Editing a minibinder against a DUF1993 domain-containing protein

A phenylalanine sits on a loop of the target, a DUF1993 domain-containing protein, in a site that mixes hydrophobic side chains with positively charged ones. Facing it is a 75-residue minibinder. All structures and binding effects described here are computed predictions, not measurements.

Target sequence: MSMSMYQASVPLFTQLLGGMKGTLAKAKAHAEAKNIEASALLEDRLFPDMFKLSRQVQQATDMACGVARLAGVDVPSLPTAAASFDDMIVRVDAALAFLGGLKAGQIDGSEAKDVTITLRAGPRSFTGQNYLMTWLIPHTTFHITTAYNTLRHRGVEIGKRDFLG

Starting binder: SLEERLEELEKLRKEQKEKLKDVKDADKVLELLKEEFDFDFEFKFAAAPDEPPDNDDVIDYFFWKLKEAAKEAAQ

This is the structural model for those sequences.
């Protein structure tokens, strides 16, 4: 028995994005309790050559919504405001709503589908299975983990349970 | 002092974000910064080339390198 492409994607991304929503909510509460400007956390970087926190959230939601290419639908345009934790949470909720609207029948059977994405270095092609397993899952996980680590490094009281959702 | 120079660079970083906010190409932002500050280096952003930096990433990176150069010169 093989795993459903739907079951390997939408439930996984839904859980991980839900975890990130929770860590963002805790970061908001932390900032309010300690009189920290939201921008001090949202513009923070784990290291100067890495994306700032708000961009890590944007990349995580964009990567998760890349499942649209397996489903044969347009990749959604997510809310672009990035000045507050509420803006980040609105974006995560929009991504969750998009994922929640997908049906197994749209995604199952996409294992051999040709997927081409445009990167700065040029086009890159995958099978649907490779797109999911070697691109979407690793990138989504990386950006969510980096967002978690950026916040944890600054003392937000979050743990692995929060990350896992 | 080094501390005063680092504070000055932080002020300049914020000013450059406002000055360059409407430049549409992050490569152009880098070019303009290198010319204005007469400072060159190999730009190596961790997510590139797959996920290119935006204007804020380039500006923050550039000023990180300037601050590092200032620290090195003070030793």

The binder surrounds that phenylalanine, target Phe51, with its loop residues Phe45, Ala47 and Glu51, while aspartates on its third helix pair with target Arg45, Lys52 and Arg55. Each design is made from the best one so far, called the reference, and compared with it. Edits carry forward only when they improve on the reference.

If F45Y/E51L were made, binding would probably be severely compromised. Binder Tyr45 keeps the ring's packing and adds hydrogen bonds to target Arg45 and the Met50 backbone. Binder Leu51, however, cannot make glutamate's hydrogen bonds to target Gln59 and His143, a loss that may outweigh the gain.

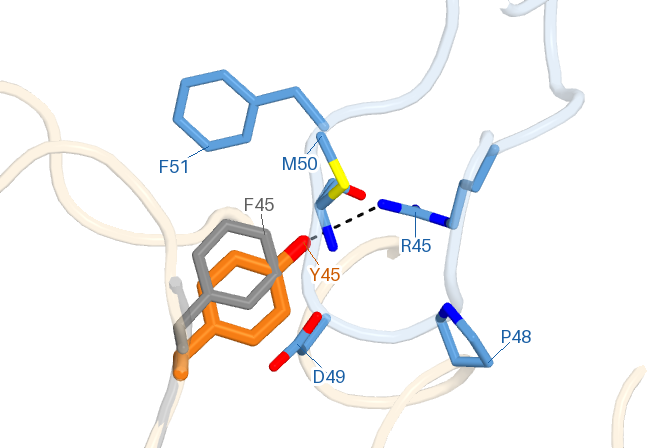
F45Y beside target Arg45, Met50 and Phe51, with the old side chain gray, the new one orange and target residues blue. Here and below, any dashes link polar atoms that lie close in one sampled model; the text counts only contacts that most of the models share.

The A47K/D56S variant is predicted to bind far more loosely. In the reference, binder Ala47 rests against target Phe51, and Asp56 on the third helix forms a salt bridge with target Lys52. The variant cannot be placed reliably, but both edits make the binder less negative, which may suit this basic site poorly.

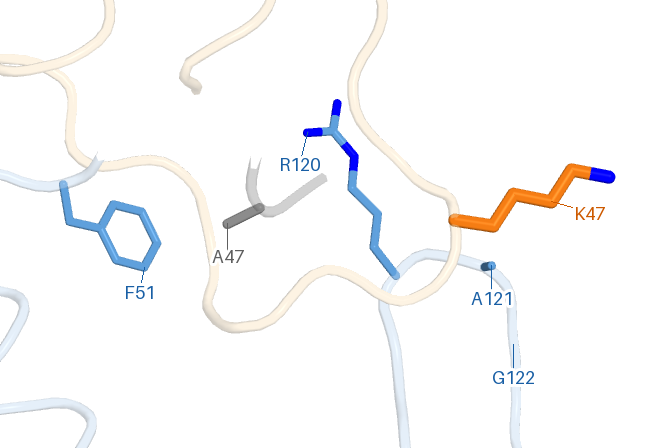
A47K laid onto the reference pose, near target Phe51 and Arg120.

Relative to the reference, D27P/D60G probably binds much worse. The binder gives up the aspartates that pair with target Arg120 and Arg45, respectively, and no dependable pose emerges. Proline and glycine could also destabilize the second and third helices, where they sit.

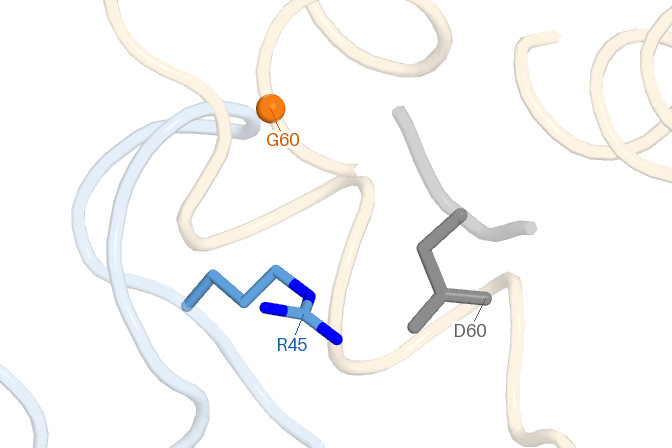
D60G laid onto the reference pose, beside target Arg45.

Where F45L/D60L is made, predicted affinity falls steeply. The binder loses both the ring lying against target Asp49, Met50 and Phe51 and the charge facing target Arg45. The pose is too uncertain to say what either leucine does instead.

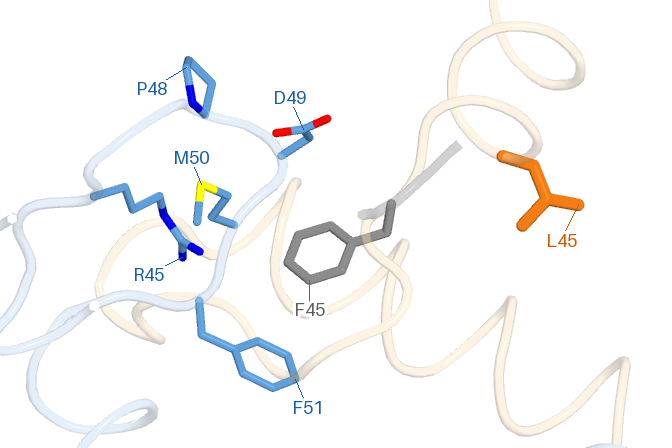
F45L laid onto the reference pose, near target Asp49, Met50 and Phe51.

Once F45L/E51Q is made, the binder is expected to grip more loosely than the reference. Its Leu45 reaches only target Asp49, suggesting that leucine covers this loop less well than a flat ring. Its neutral Gln51 keeps the hydrogen bond to target Gln59 but loses the one to His143.

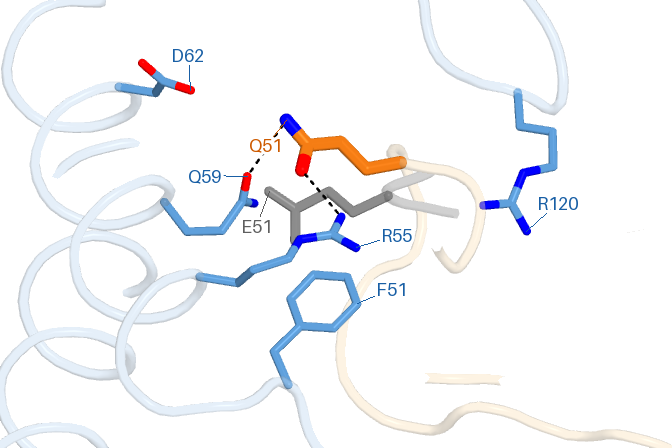
E51Q near target Phe51, Arg55 and Gln59, with the old binder laid onto the new pose.

If A46E/P52Q were made, binding would probably improve. In the binder's loop, Glu46 keeps alanine's backbone hydrogen bond with target Asp49, and its longer side chain reaches target Met50 and Phe142. Binder Gln52, like the proline, bonds through its backbone to target Arg55 and touches Arg120. The loop also gains packing on target Leu119, though binder Asp54 loses its salt bridge to target Arg55. The broader packing may explain the gain, but neither edit is tested alone. This design becomes the reference.

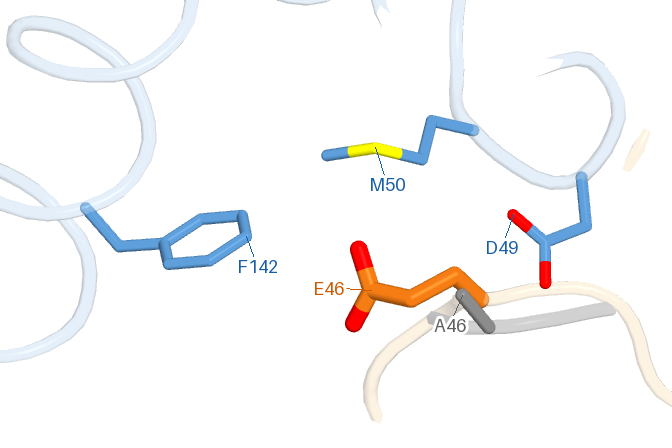
A46E beside target Asp49, Met50 and Phe142.

With the A47D/D50Y variant, the binder is modelled as binding more loosely. Its Asp47 adds hydrogen bonds to target Asp49, Phe51 and Gln56. Its Tyr50 keeps aspartate's packing on target Leu119 and Trp135, adding His139 and a backbone bond with Arg120. Neighboring binder residues Glu46, Pro49 and Glu51 each lose some packing, but the contacts do not clearly explain the decline.

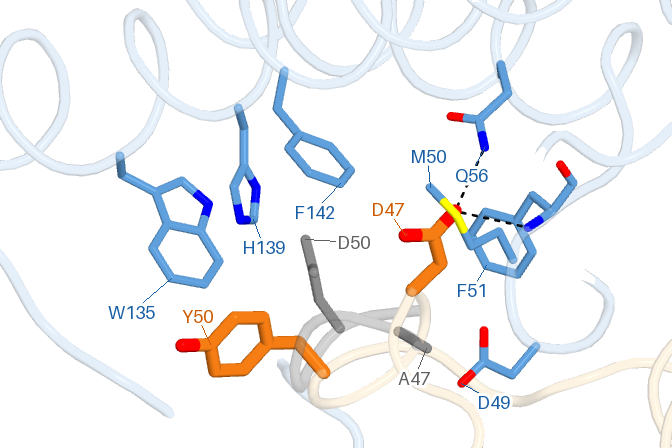
A47D/D50Y among target Asp49, Phe51, Gln56, Trp135 and His139.

Compared with the reference, D50V/P53L probably binds far worse. Binder Leu53 settles against target Phe51, which proline only grazed, but binder Val50 lets go of target Leu119 and Trp135. Binder Glu51 also loses its bond to target His143, so the pair may distort the loop.

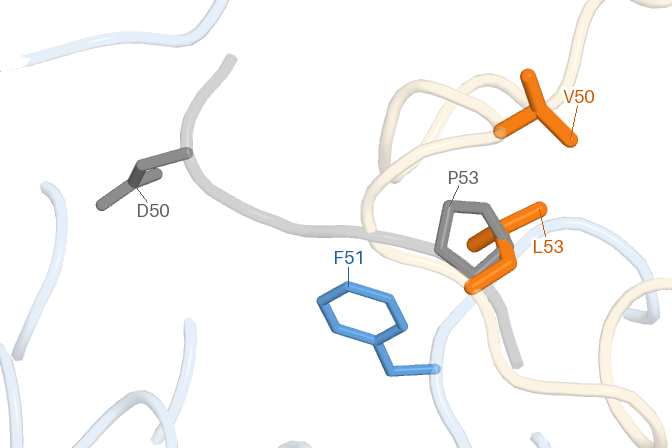
D50V/P53L near target Phe51, with the old binder laid onto the new pose.

Where D27G/F45N is made, computed affinity drops sharply. Binder position 27 has no stable contact in either this reference or the variant. The small, polar Asn45 only brushes the target loop that phenylalanine covered, and binder Glu46 loses its backbone bond with target Asp49. The ring may therefore help seat its neighbors.

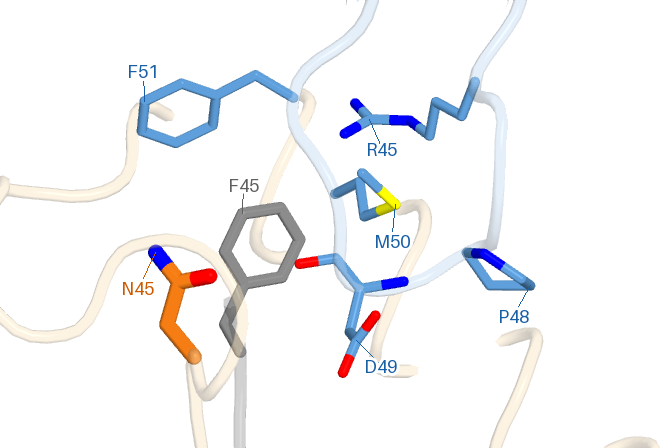
F45N beside target Asp49, Met50 and Phe51.

Once D50Y/P53Y is made, the binder is predicted to grip more tightly. Its Tyr50 leaves target Leu119, stays on Trp135 and forms a backbone hydrogen bond with Arg120. Its Tyr53, replacing a barely engaged proline, lies against that arginine and hydrogen-bonds to it, as suits an aromatic ring bearing a hydroxyl. Binder Pro49 gains a backbone bond with target Ala121, while binder Glu51 and Asp57 lose their links to target His143 and Arg55, respectively. Since D50Y also appeared in a weaker design, its value may depend on its partner edit. Both tyrosines join A46E/P52Q in the new reference.

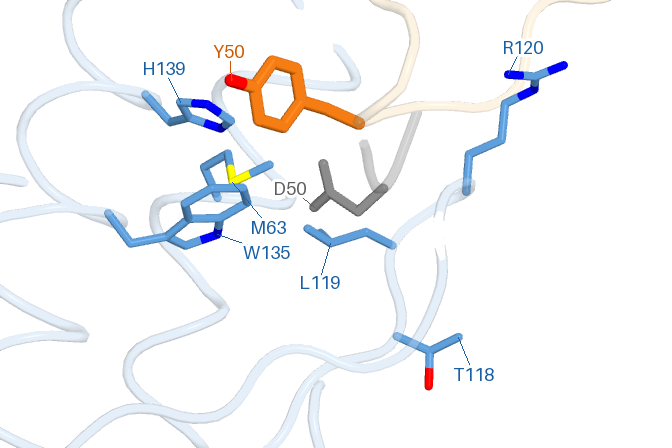
D50Y among target Leu119, Arg120, Trp135 and His139.

If F45N/E46V were made, binding would probably suffer badly. Binder Asn45 and Val46 abandon the packing on target Asp49, Met50, Phe51 and Phe142, and binder Pro49 loses its backbone bonds with target Arg120 and Ala121. The disturbance seems to spread along the binder's loop.

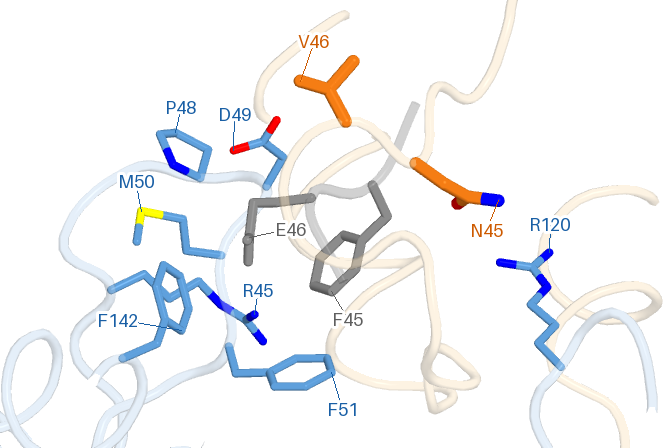
F45N/E46V with target Asp49, Met50, Phe51, Arg120 and Phe142.

The E46Q/D60K variant is expected to bind more loosely. Binder Gln46 keeps most of glutamate's contacts. Binder Lys60 still touches target Arg45 but replaces a salt bridge with a meeting of positive charges, plausibly the costlier change.

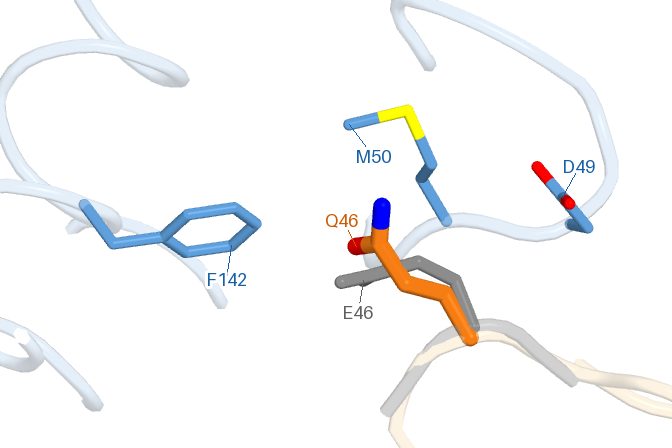
E46Q beside target Asp49, Met50 and Phe142.

Relative to the reference, Q52E/Y53W probably binds much worse. Both binder positions lose their hydrogen bonds to target Arg120, even though glutamate could in principle pair with it. The binder shifts, and its Phe45 comes off target Asp49, Met50 and Phe51. The bulkier tryptophan may not fit where tyrosine does.

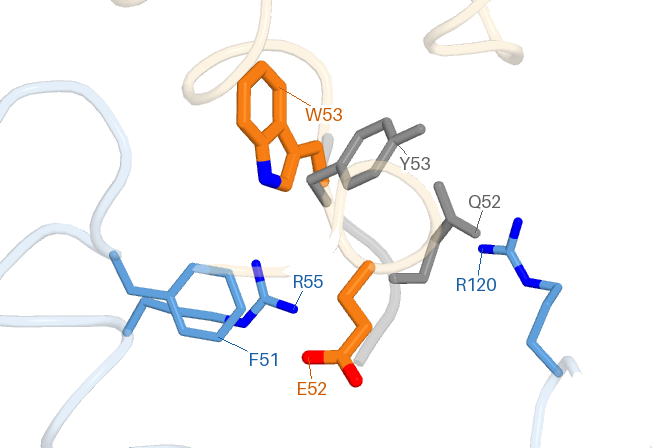
Q52E/Y53W near target Phe51, Arg55 and Arg120.

Where Y50Q/Q52G is made, predicted affinity slips. Binder Gln50 preserves tyrosine's contacts and adds a hydrogen bond to target His139. Binder Gly52 loses the bonds to target Arg55 and Arg120, and its flexibility may make the loop harder to hold in shape.

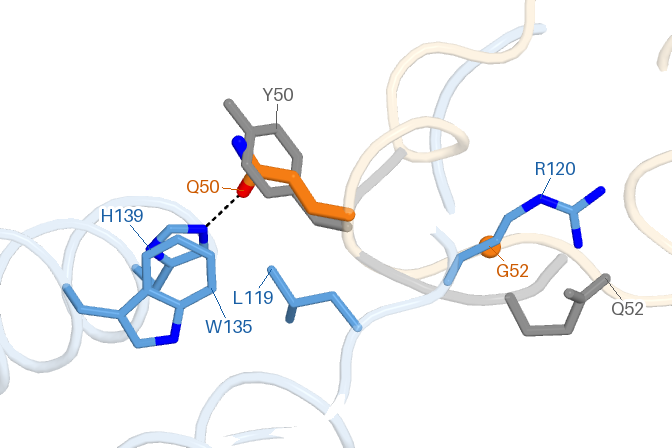
Y50Q/Q52G near target Arg120, Trp135 and His139.

Once D27H/P49F is made, the modelled grip is far looser. Binder Asp27 has a salt bridge with target Arg120 in this reference, which histidine exchanges for a hydrogen bond and packing. Binder Phe49 loses proline's backbone bonds with target Arg120 and Ala121 and finds no lasting contact. Proline's rigidity may be what aligns this stretch of backbone.

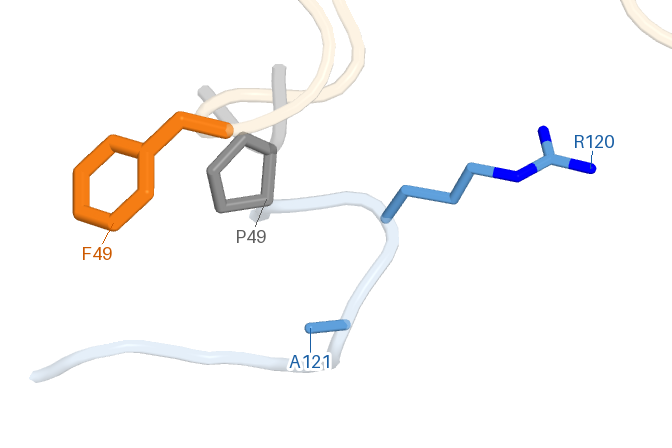
P49F beside target Arg120 and Ala121.

If P49Q/D57Y were made, binding would probably be greatly weakened. Binder Gln49 also loses proline's backbone bonds. On the third helix, Tyr57 trades the salt bridge with target Arg45 for contacts with Asp49, while binder Phe45 and Glu46 lose part of their hold on that same target loop, perhaps through crowding.

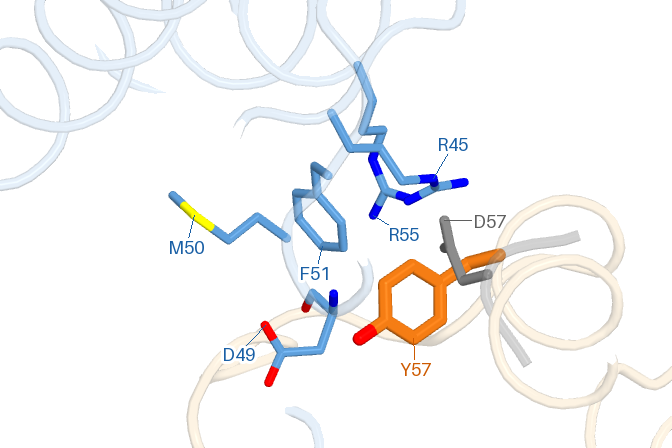
D57Y among target Arg45, Asp49, Phe51 and Arg55.

With the E51V/D60N variant, binding is predicted to be much looser. Binder Val51 still touches target Phe51 and Gln59 but cannot hydrogen-bond to the latter. Binder Asn60 bonds to the backbone of target Pro48 but forfeits the salt bridge with Arg45. Because the packing survives, the two lost carboxylates are the likely cause.

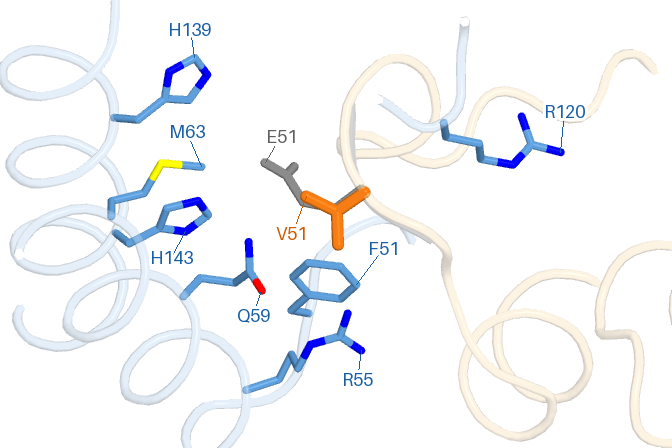
E51V among target Phe51, Arg55, Gln59 and His143.

Against the reference, K44L/D60V probably binds far worse. Binder loop position 44 only skims target Asp49 with either side chain. Binder Val60 rests on target Arg45 and Pro48 without a salt bridge, again suggesting that charge matters here, even though binder Asp56 now pairs with that arginine.

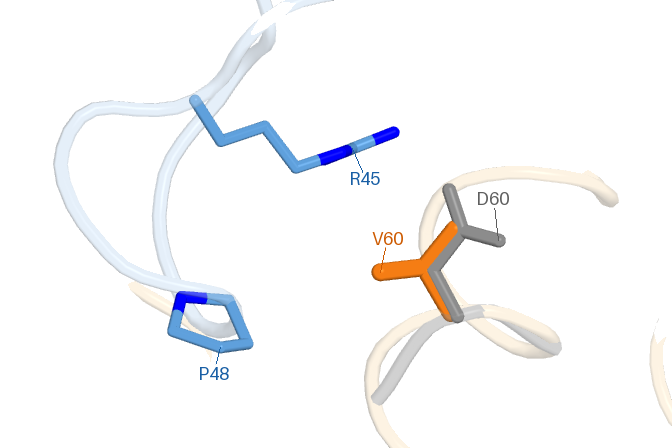
D60V beside target Arg45 and Pro48.

Where Y50D/E51Y is made, computed affinity plunges. Binder Tyr51 reaches target Met63, His139 and His143 but loses glutamate's hydrogen bond to Gln59. Binder Asp50 loses the backbone bond with target Arg120, and binder Glu46 and Pro49 also shed contacts. The large ring may be accommodated at the expense of the surrounding loop.

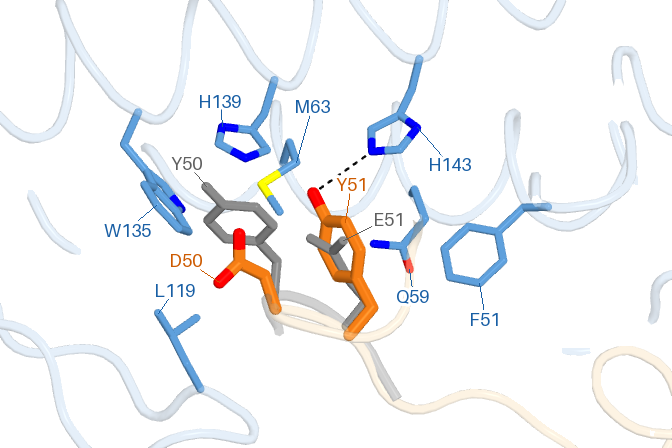
Y50D/E51Y among target Gln59, Met63, Trp135, His139 and His143.

The best design overall carries A46E/D50Y/P52Q/P53Y. It is predicted to bind far better than the starting binder, and its interface is modelled with confidence.

Final binder: SLEERLEELEKLRKEQKEKLKDVKDADKVLELLKEEFDFDFEFKFEAAPYEQYDNDDVIDYFFWKLKEAAKEAAQ

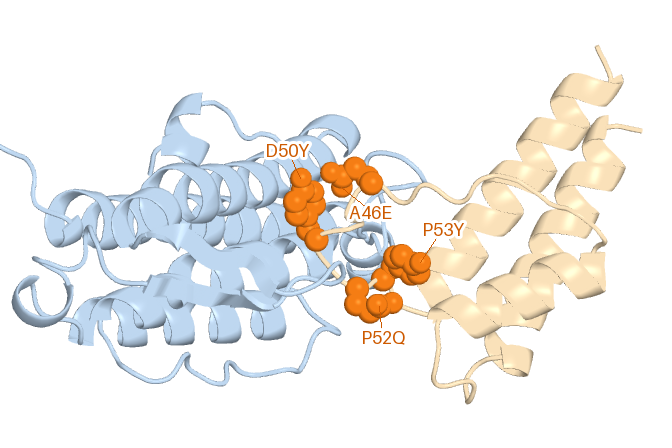
The final complex, with the target pale blue, the binder pale orange and the side chains that differ from the start shown as orange spheres.

The predictions favor a binder loop that holds two target loops at once. On one side, binder Phe45, a long Glu46 and a small Ala47 cover target Asp49, Met50 and Phe51. On the other, binder Pro49 and Tyr50 pair backbones with target Arg120 and Ala121, while the binder's polar Gln52 and aromatic Tyr53 hydrogen-bond to that arginine. Acidic binder side chains add support, with Glu51 facing target Gln59, Asp27 facing target Arg120, and Asp57 and Asp60 facing target Arg45. The binder's Tyr61 and Trp64, never edited, supply aromatic packing along target Phe47 to Asp49.

Because the edits come in pairs, these preferences are inferences. With that caution, the predictions argue against removing the binder's ring at 45, its proline at 49 or its negative charges at 51 and 60, and against side chains that gain local contacts while loosening the rest of the loop.